# Designing a minibinder against a Rieske domain

A phenylalanine sits on a strand in the middle of this target's binding site, with lysines and short loops around it. The target is a Rieske domain-containing protein from Erythrobacteraceae, possibly just one domain of it, and the binder is a helical protein of 85 residues.

Target sequence: MALELIAQAEEVPLNDTVVVEHGGEQVLLARTAFGVFAVENRCSHAYQELHGGKVKKVMIFCPLHGAGFDLRNGCPKGKLTDKPIKAWHCEETEEGIAVDLSIRLDPPED

Starting binder: NSYAEIFFMSREEMRKEVMRIMIESGVLKKDYEAVMDFALDAYDWVEKMKKKGVSEENIENMAEVLAEEFEEFIEEIVEADKKNQ

The two are predicted to dock like this:
Amino acid sequence: MALELIAQAEEVPLNDTVVVEHGGEQVLLARTAFGVFAVENRCSHAYQELHGGKVKKVMIFCPLHGAGFDLRNGCPKGKLTDKPIKAWHCEETEEGIAVDLSIRLDPPED
Amino acid sequence: NSYAEIFFMSREEMRKEVMRIMIESGVLKKDYEAVMDFALDAYDWVEKMKKKGVSEENIENMAEVLAEEFEEFIEEIVEADKKNQ
Repeated sequence: MALELIAQAEEVPLNDTVVVEHGGEQVLLARTAFGVFAVENRCSHAYQELHGGKVKKVMIFCPLHGAGFDLRNGCPKGKLTDKPIKAWHCEETEEGIAVDLSIRLDPPED
Repeated sequence: NSYAEIFFMSREEMRKEVMRIMIESGVLKKDYEAVMDFALDAYDWVEKMKKKGVSEENIENMAEVLAEEFEEFIEEIVEADKKNQ
């Protein structure tokens, strides 16, 4: 249960993504005008990597089939999938971008 | 989902339609560039996905989601302008 620095601010340009291996996860960091977000680098529709997808407002769209996910909570939008992706607590400080993998923002799975 | 239709027009037709939408929605001229940029960026992404061979069904779904985001963006801009009066 620890917030850990995993990237510097300049590593994640506006409307772009970077993937960081952290705590056994591929963490995708995405920067928008609305903040920096951390989600798993795996689309729940076709299990393709999300890196290289389109970041728009608070959404990311999978580069393979265009499945859309809300970066704030990992929830899908549209009809391609009903399965969320993992989303984690993420903060940007003067020291960089930090993530706490113990704080899940996506809906619980039964 | 009338806004989703902009992703199935030519780029020039889409620009004209977005201008019409902004005028009808009450977007102020100072915000025209931001709204048009949002729409063009989304349009160009959809065109990229079409060129990659993404199925029509998946393109339609992506267009519907992007149209909702565009509509919400316009609503937020119009509401913000009302608070600044």

All structures and effects on binding described here are computer predictions, not measurements. Binder helices 3 and 4 lie across the site, around that phenylalanine, target Phe61. Every mutation is in the binder, and each variant is built on and compared with the incumbent, the best design so far.

## The Pro63 loop and the lysine rim

What happens with Met49→Arg, Leu66→Ile and Glu76→His?

Result: Predicted affinity is far lower, and no reliable complex emerges. Met49 packed against target Pro63, Leu64 and His65, Leu66 against target Phe61, and Glu76 paired with target Lys57. With all three changed, none can be singled out.

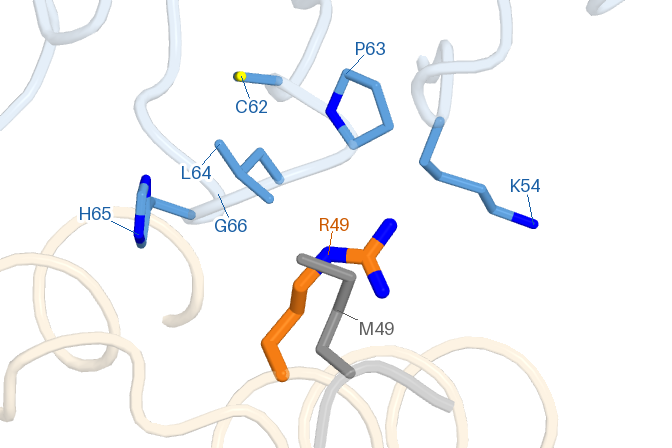
Met49→Arg by target Pro63, Leu64 and His65, with the old side chain gray, the new one orange and the target's residues blue. Here and below, any dashes link polar atoms that lie close in one sampled model; the discussion ignores those that don't recur across predictions.

How does Asn61→Asp with Glu76→Asp fare?

Result: The pair is predicted to improve binding and becomes the incumbent. Asp61, on helix 4, still packs on target Gly78, Lys79 and Leu80 and hydrogen-bonds to the Lys79 backbone. Asp76 keeps the salt bridge to target Lys57. These unchanged contacts leave the gain unexplained, though added negative charge plausibly suits the nearby lysines.

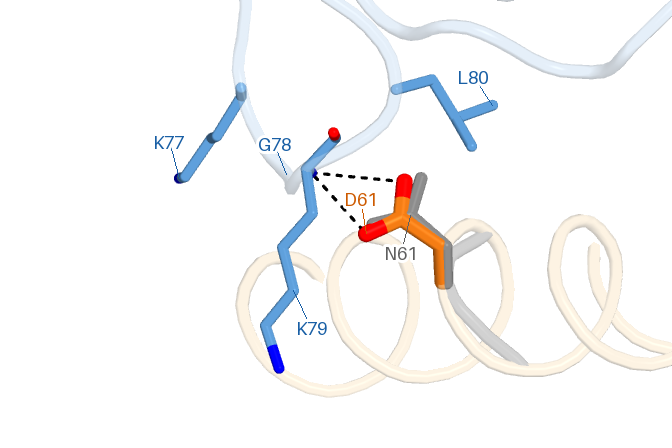
Asn61→Asp beside target Lys77, Gly78, Lys79 and Leu80.

What follows from Asn58→Phe, Glu68→Leu and Asp76→Ile?

Result: They are predicted to impair binding severely, leaving the binder's placement uncertain. Asn58 rested on target Leu80, while Glu68 and Asp76 paired with target Lys77 and Lys57. Hydrophobic side chains cannot make those salt bridges, which may contribute.

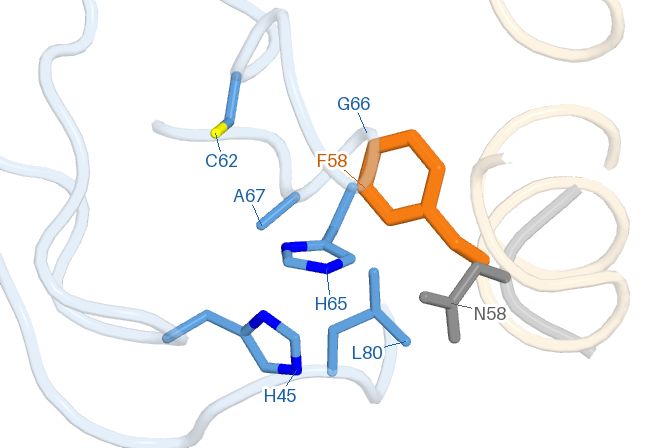
Asn58→Phe near target His65 and Leu80, laid onto the earlier design's pose.

What about Glu68→Asp and Glu72→Asp?

Result: Predicted affinity is about the same, and the incumbent stays. The shorter Asp68 loses its hold on target Lys77, and Asp72 only grazes target Lys57, while binder Asp41 gains packing on target Lys56. These two rim salt bridges appear dispensable here.

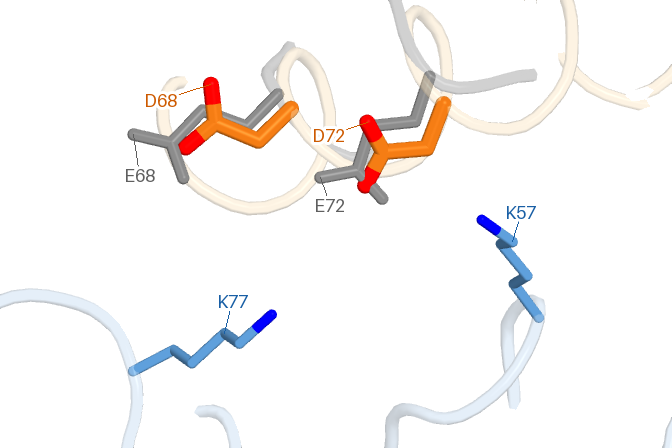
Glu68→Asp and Glu72→Asp with target Lys57 and Lys77.

## The central strands and the Leu80 edge

How do Ala42→Leu, Met62→Tyr and Glu72→Asp affect binding?

Result: A steep drop in affinity is predicted, with no trustworthy pose. Ala42 just reached target Lys56, and Met62 lay on target Phe61 and Gly66. Since Asp72 was tolerated before, crowding by leucine or tyrosine is the likelier cause.

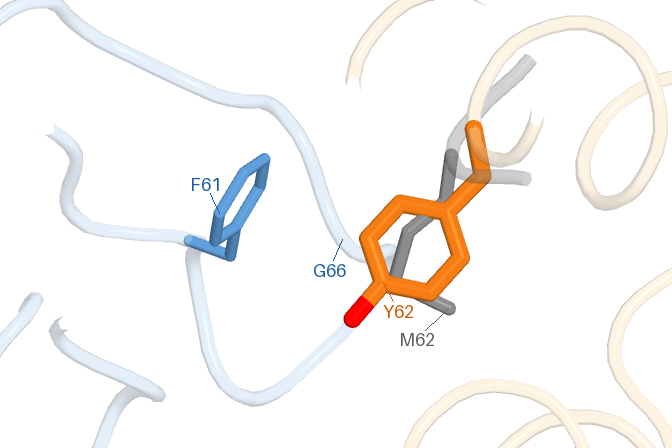
Met62→Tyr against target Phe61 and Gly66.

What do Asn58→Asp and Asp76→Gln do?

Result: They are predicted to diminish binding. Asp58 packs on target Leu80 as asparagine did, but neutral Gln76 gives up the Lys57 salt bridge and merely brushes target Phe34 and Lys57. Binder Glu69 picks up that lysine, while binder Asp61 loses target Leu80 and binder Glu68 loses target Lys77. The missing charge at 76 may be responsible.

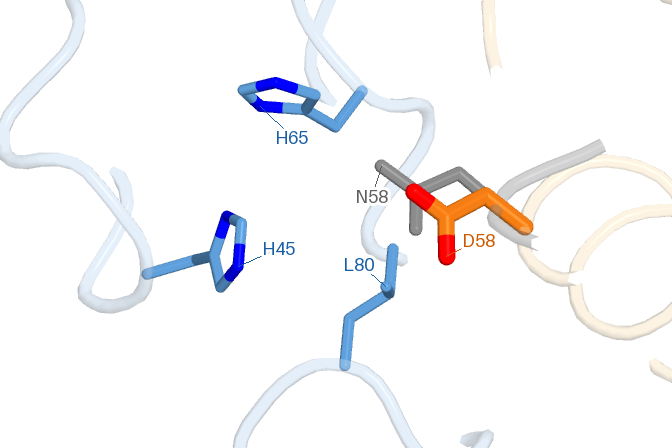
Asn58→Asp near target His45, His65 and Leu80.

What is the effect of Phe38→Arg, Asn58→Ser and Glu69→Asp?

Result: Predicted affinity falls sharply, and the complex cannot be modelled with confidence. Phe38, on helix 3, packed on target Lys56 and made a backbone hydrogen bond with it, so arginine could bring like charges together. The contacts of Asn58 with target Leu80 and of Glu69 with target Met59 and Lys77 are also at stake.

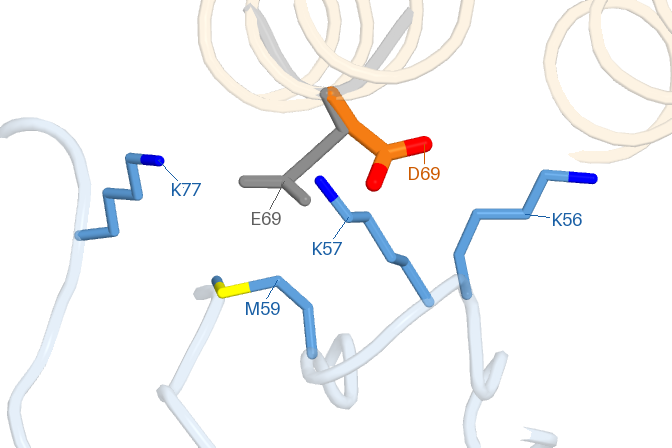
Glu69→Asp among target Lys56, Lys57, Met59 and Lys77, laid onto the earlier design's pose.

How does the binder respond to Asn58→His, Asp61→Glu and Glu68→Ile?

Result: The variant is predicted to impair binding greatly and finds no clear docking position. Larger residues at 58 and 61 may fit poorly against the target's Gly78–Leu80 loop, and isoleucine cannot replace Glu68's salt bridge to target Lys77.

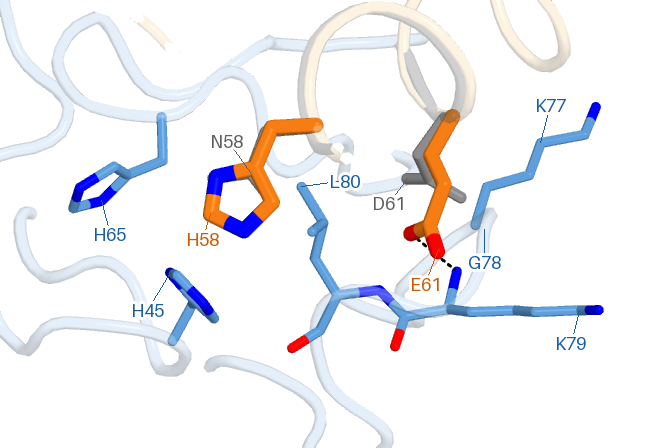
Asp61→Glu and Asn58→His near target His65 and the Lys77–Leu80 loop.

## Loop backbones and the Lys56 flank

What comes of Met49→Arg, Met62→Thr and Glu64→Asn?

Result: This combination is predicted to boost binding and becomes the incumbent. Arg49 trades methionine's packing for hydrogen bonds to the backbone of target Pro63 and Leu64. Thr62 still touches target Phe61 and now hydrogen-bonds to the target Gly66 backbone. Position 64 makes no lasting contact either way.

Binder Trp45 shifts from target Gly53 and Pro63 onto Phe61, and binder Lys52 loses its bond to target Pro63. Satisfying exposed loop backbone may explain the gain. Arg49 also appeared in the first variant, so its effect evidently cannot be judged apart from accompanying mutations.

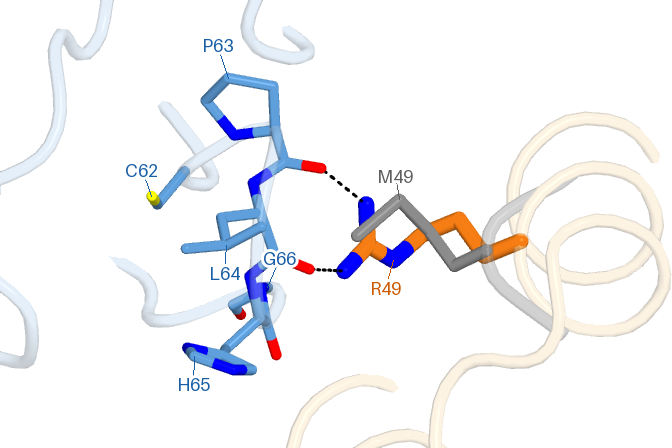
Met49→Arg beside the target loop from Cys62 to Gly66.

What happens with Phe38→Trp and Glu72→Leu?

Result: Predicted affinity is essentially unchanged, so neither is kept. Trp38 preserves the packing and backbone hydrogen bond with target Lys56, suggesting that either ring can lie along the lysine's hydrocarbon stem. Leu72 loses the salt bridge to target Lys57 at little apparent cost.

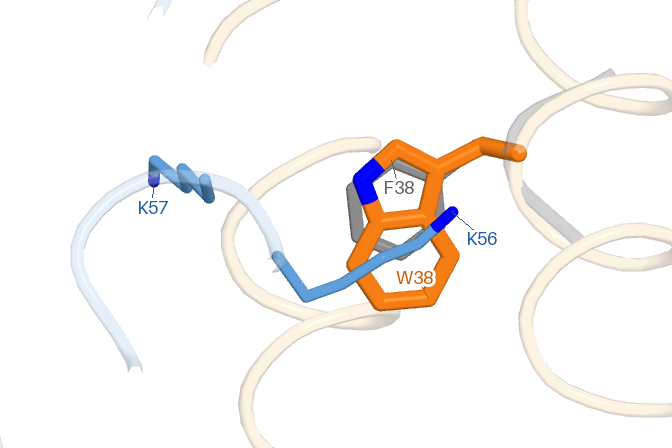
Phe38→Trp with target Lys56 and Lys57.

How do Phe38→Gln, Trp45→Thr and Arg49→Tyr fare?

Result: Predicted affinity is much lower, with no dependable pose. Helix 3 gives up the ring on target Lys56, the ring on target Lys54 and Phe61, and the arginine that bonded to the target's Pro63 loop. Any of these losses could matter.

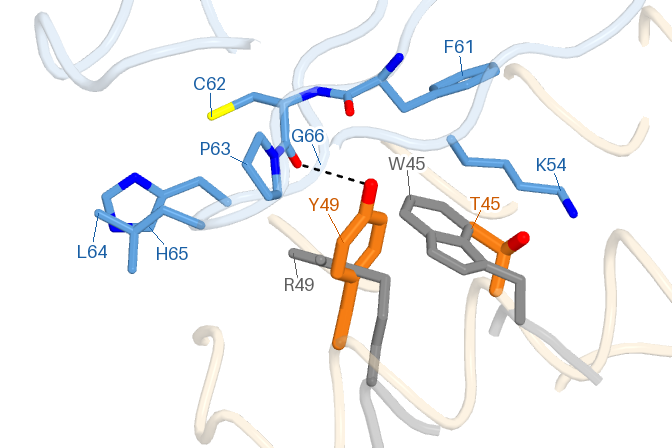
Arg49→Tyr and Trp45→Thr facing target Lys54, Phe61, Pro63 and Leu64.

What about Arg49→Lys, Val65→Ile and Glu69→Ser?

Result: They are predicted to diminish binding substantially. Lys49 bonds to and packs on target Pro63 but misses Leu64. Ile65 adds target Gly78 to valine's contacts with Phe61 and Lys77. Ser69 loses the salt bridge to target Lys77 and scarcely reaches Met59 or Lys57, while binder Glu72 gains packing on the latter. Serine may be too small here, but the contacts do not fully explain so large a drop.

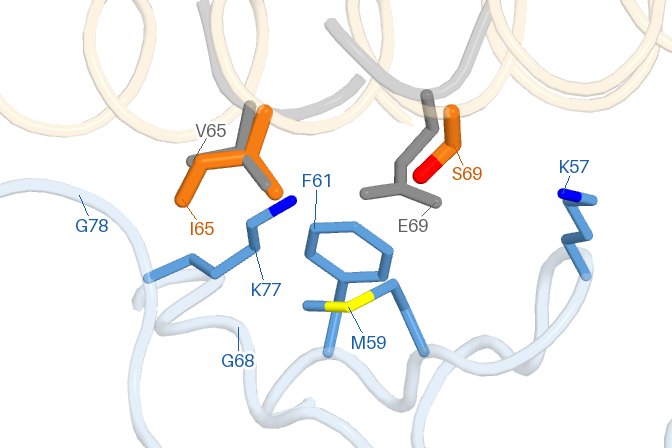
Val65→Ile and Glu69→Ser near target Met59, Phe61, Lys77 and Gly78.

What follows from Arg49→Pro and Asp61→Ser?

Result: A large loss of affinity is predicted, and the binding mode is unresolved. Proline cannot donate arginine's hydrogen bonds to the target's Pro63 loop and may distort helix 3. Serine removes the negative charge beside target Lys79.

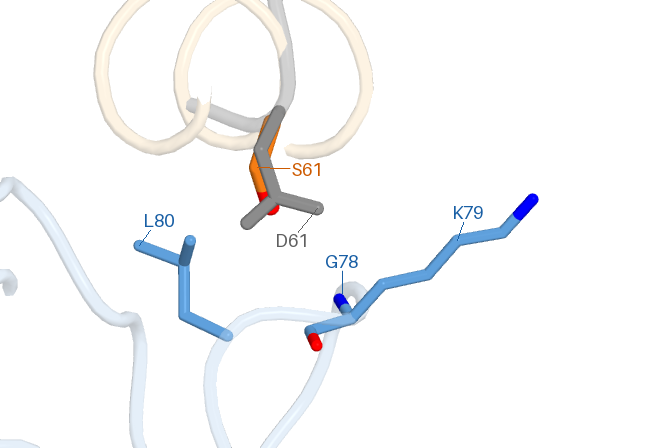
Asp61→Ser by target Gly78, Lys79 and Leu80, laid onto the earlier design's pose.

## Around target Lys54, Lys56 and Phe61

What do Asp41→Leu, Thr62→Lys and Leu66→Val do?

Result: They are predicted to impair binding heavily, and no convincing complex forms. Asp41 bridged target Lys54 and Lys56, which leucine cannot do. Lysine puts a long, positive side chain where Thr62 met target Gly66, and valine may fall short of Leu66's partners, target Lys56 and Phe61.

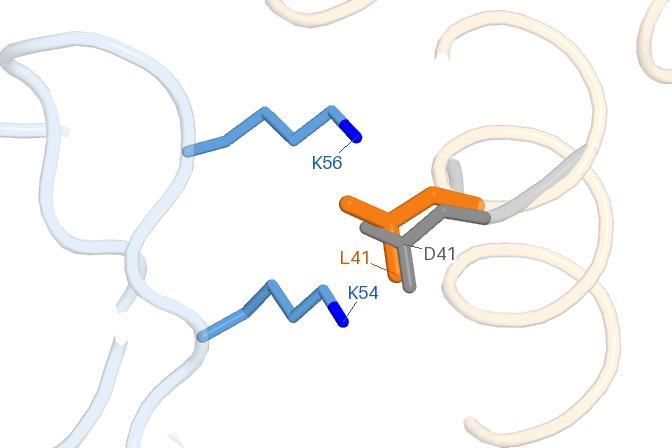
Asp41→Leu by target Lys54 and Lys56, laid onto the earlier design's pose.

How do Asp41→Tyr, Val65→Gln and Leu66→Trp affect binding?

Result: Predicted affinity is far lower, with the pose in doubt. Position 41 again loses its charge beside target Lys54 and Lys56. Polar glutamine and bulky tryptophan may also disturb the patch where Val65 and Leu66 covered target Phe61.

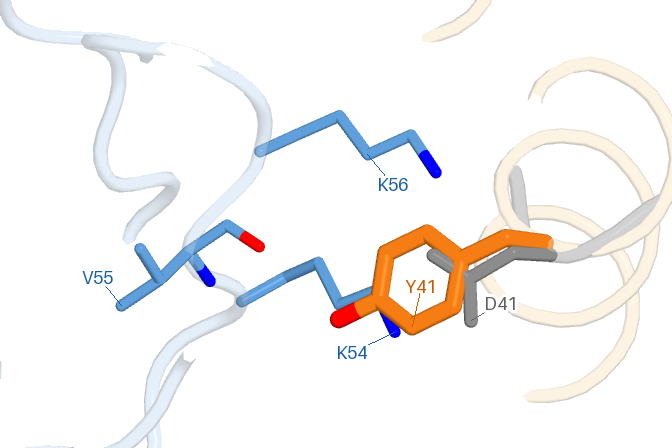
Asp41→Tyr by target Lys54, Val55 and Lys56, laid onto the earlier design's pose.

What is the effect of Asp61→Glu and Leu66→Ile?

Result: Predicted affinity is lower. Glu61 keeps aspartate's contacts with the target's Gly78–Leu80 loop. Ile66 stays on target Phe61 but loses Lys56, while binder Glu72 gains a salt bridge to target Lys77. Each substitution also appeared in an earlier losing variant, hinting that shape matters even when chemistry is conserved.

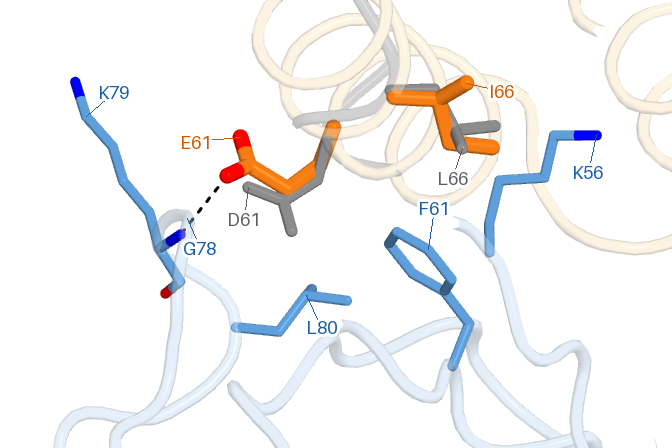
Asp61→Glu and Leu66→Ile with target Lys56, Phe61 and the Gly78–Leu80 loop.

What comes of Trp45→Phe, Asn58→Asp and Glu69→Val?

Result: The three are predicted to boost binding strongly and make the new incumbent. Phe45 keeps target Lys54 and Phe61 and adds Gly66. Asp58 packs on target Leu80, which asparagine had only been grazing. Val69 exchanges target Met59 and the Lys77 salt bridge for packing on target Lys56.

Binder Asp41 gains packing on target Lys54, and binder Val54 and Thr62 reach target His65, the latter through a hydrogen bond to its backbone. Binder Arg49 lets go of target Leu64, Thr62 of target Phe61, and Leu66 of target Lys56. The smaller ring may let the helices settle more snugly, but no mutation is isolated, and Asp58 earlier belonged to a losing pair.

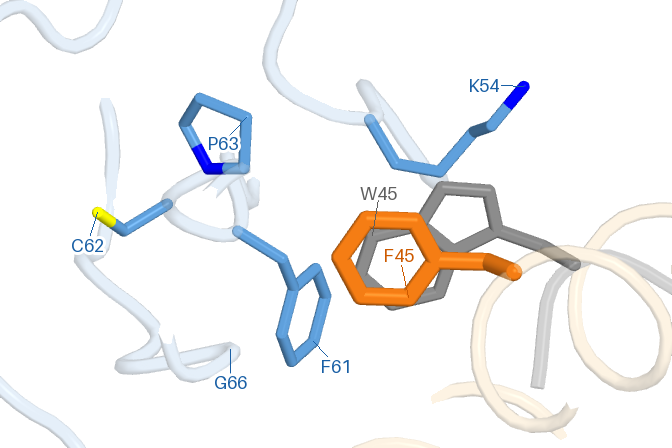
Trp45→Phe among target Lys54, Phe61, Pro63 and Gly66.

What happens with Glu24→Lys and Met36→Glu?

Result: No appreciable change in affinity is predicted, and the incumbent stands. Neither position, on helices 2 and 3 respectively, makes steady contact with the target before or after, which fits the lack of effect.

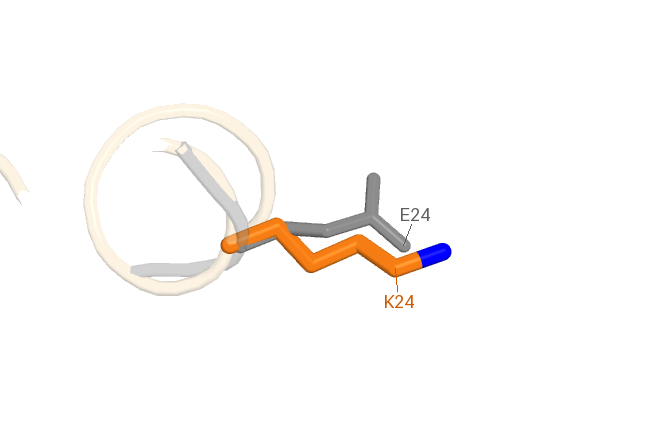
Glu24→Lys, with no target residue close enough to be drawn.

## The whole interface

The best design carries Trp45→Phe, Met49→Arg, Asn58→Asp, Asn61→Asp, Met62→Thr, Glu64→Asn, Glu69→Val and Glu76→Asp. Its predicted affinity is far higher than the starting binder's, and its interface is modelled with confidence.

Final binder: NSYAEIFFMSREEMRKEVMRIMIESGVLKKDYEAVMDFALDAYDFVEKRKKKGVSEEDIEDTANVLAEVFEEFIEDIVEADKKNQ

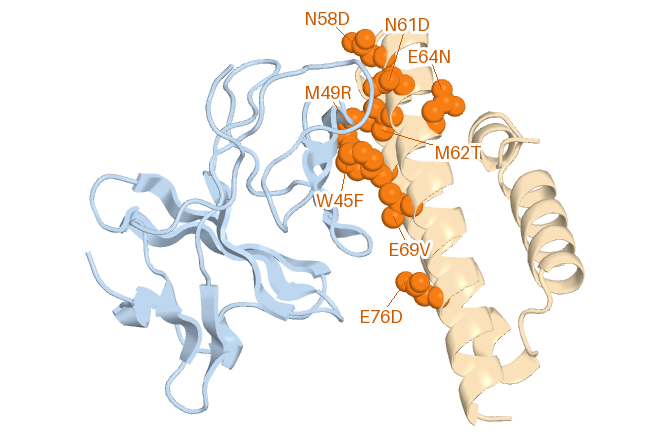
The final complex, with the target pale blue, the binder pale orange and side chains that differ from the start as orange spheres.

The predictions favor a compact hydrophobic center, with binder Phe45, Val65 and Leu66 on target Phe61. Beside it, target Lys56 takes packing from binder Val69 and an aromatic ring at 38. The target's Pro63–Gly66 loop offers backbone hydrogen bonds, met by binder Arg49 and the small, polar Thr62.

Around that center, the predictions favor acids: binder Asp41 between target Lys54 and Lys56, Asp58 and Asp61 along the target's Gly78–Leu80 loop, and Asp76 at target Lys57. Binder Glu68 and Glu72 also pair with lysines but seem less important.

Changes to avoid include removing the charge at binder positions 41, 61 or 76, placing long or bulky residues at 62, reshaping Leu66, and putting proline in helix 3. Because mutations always came in groups, these preferences remain inferences.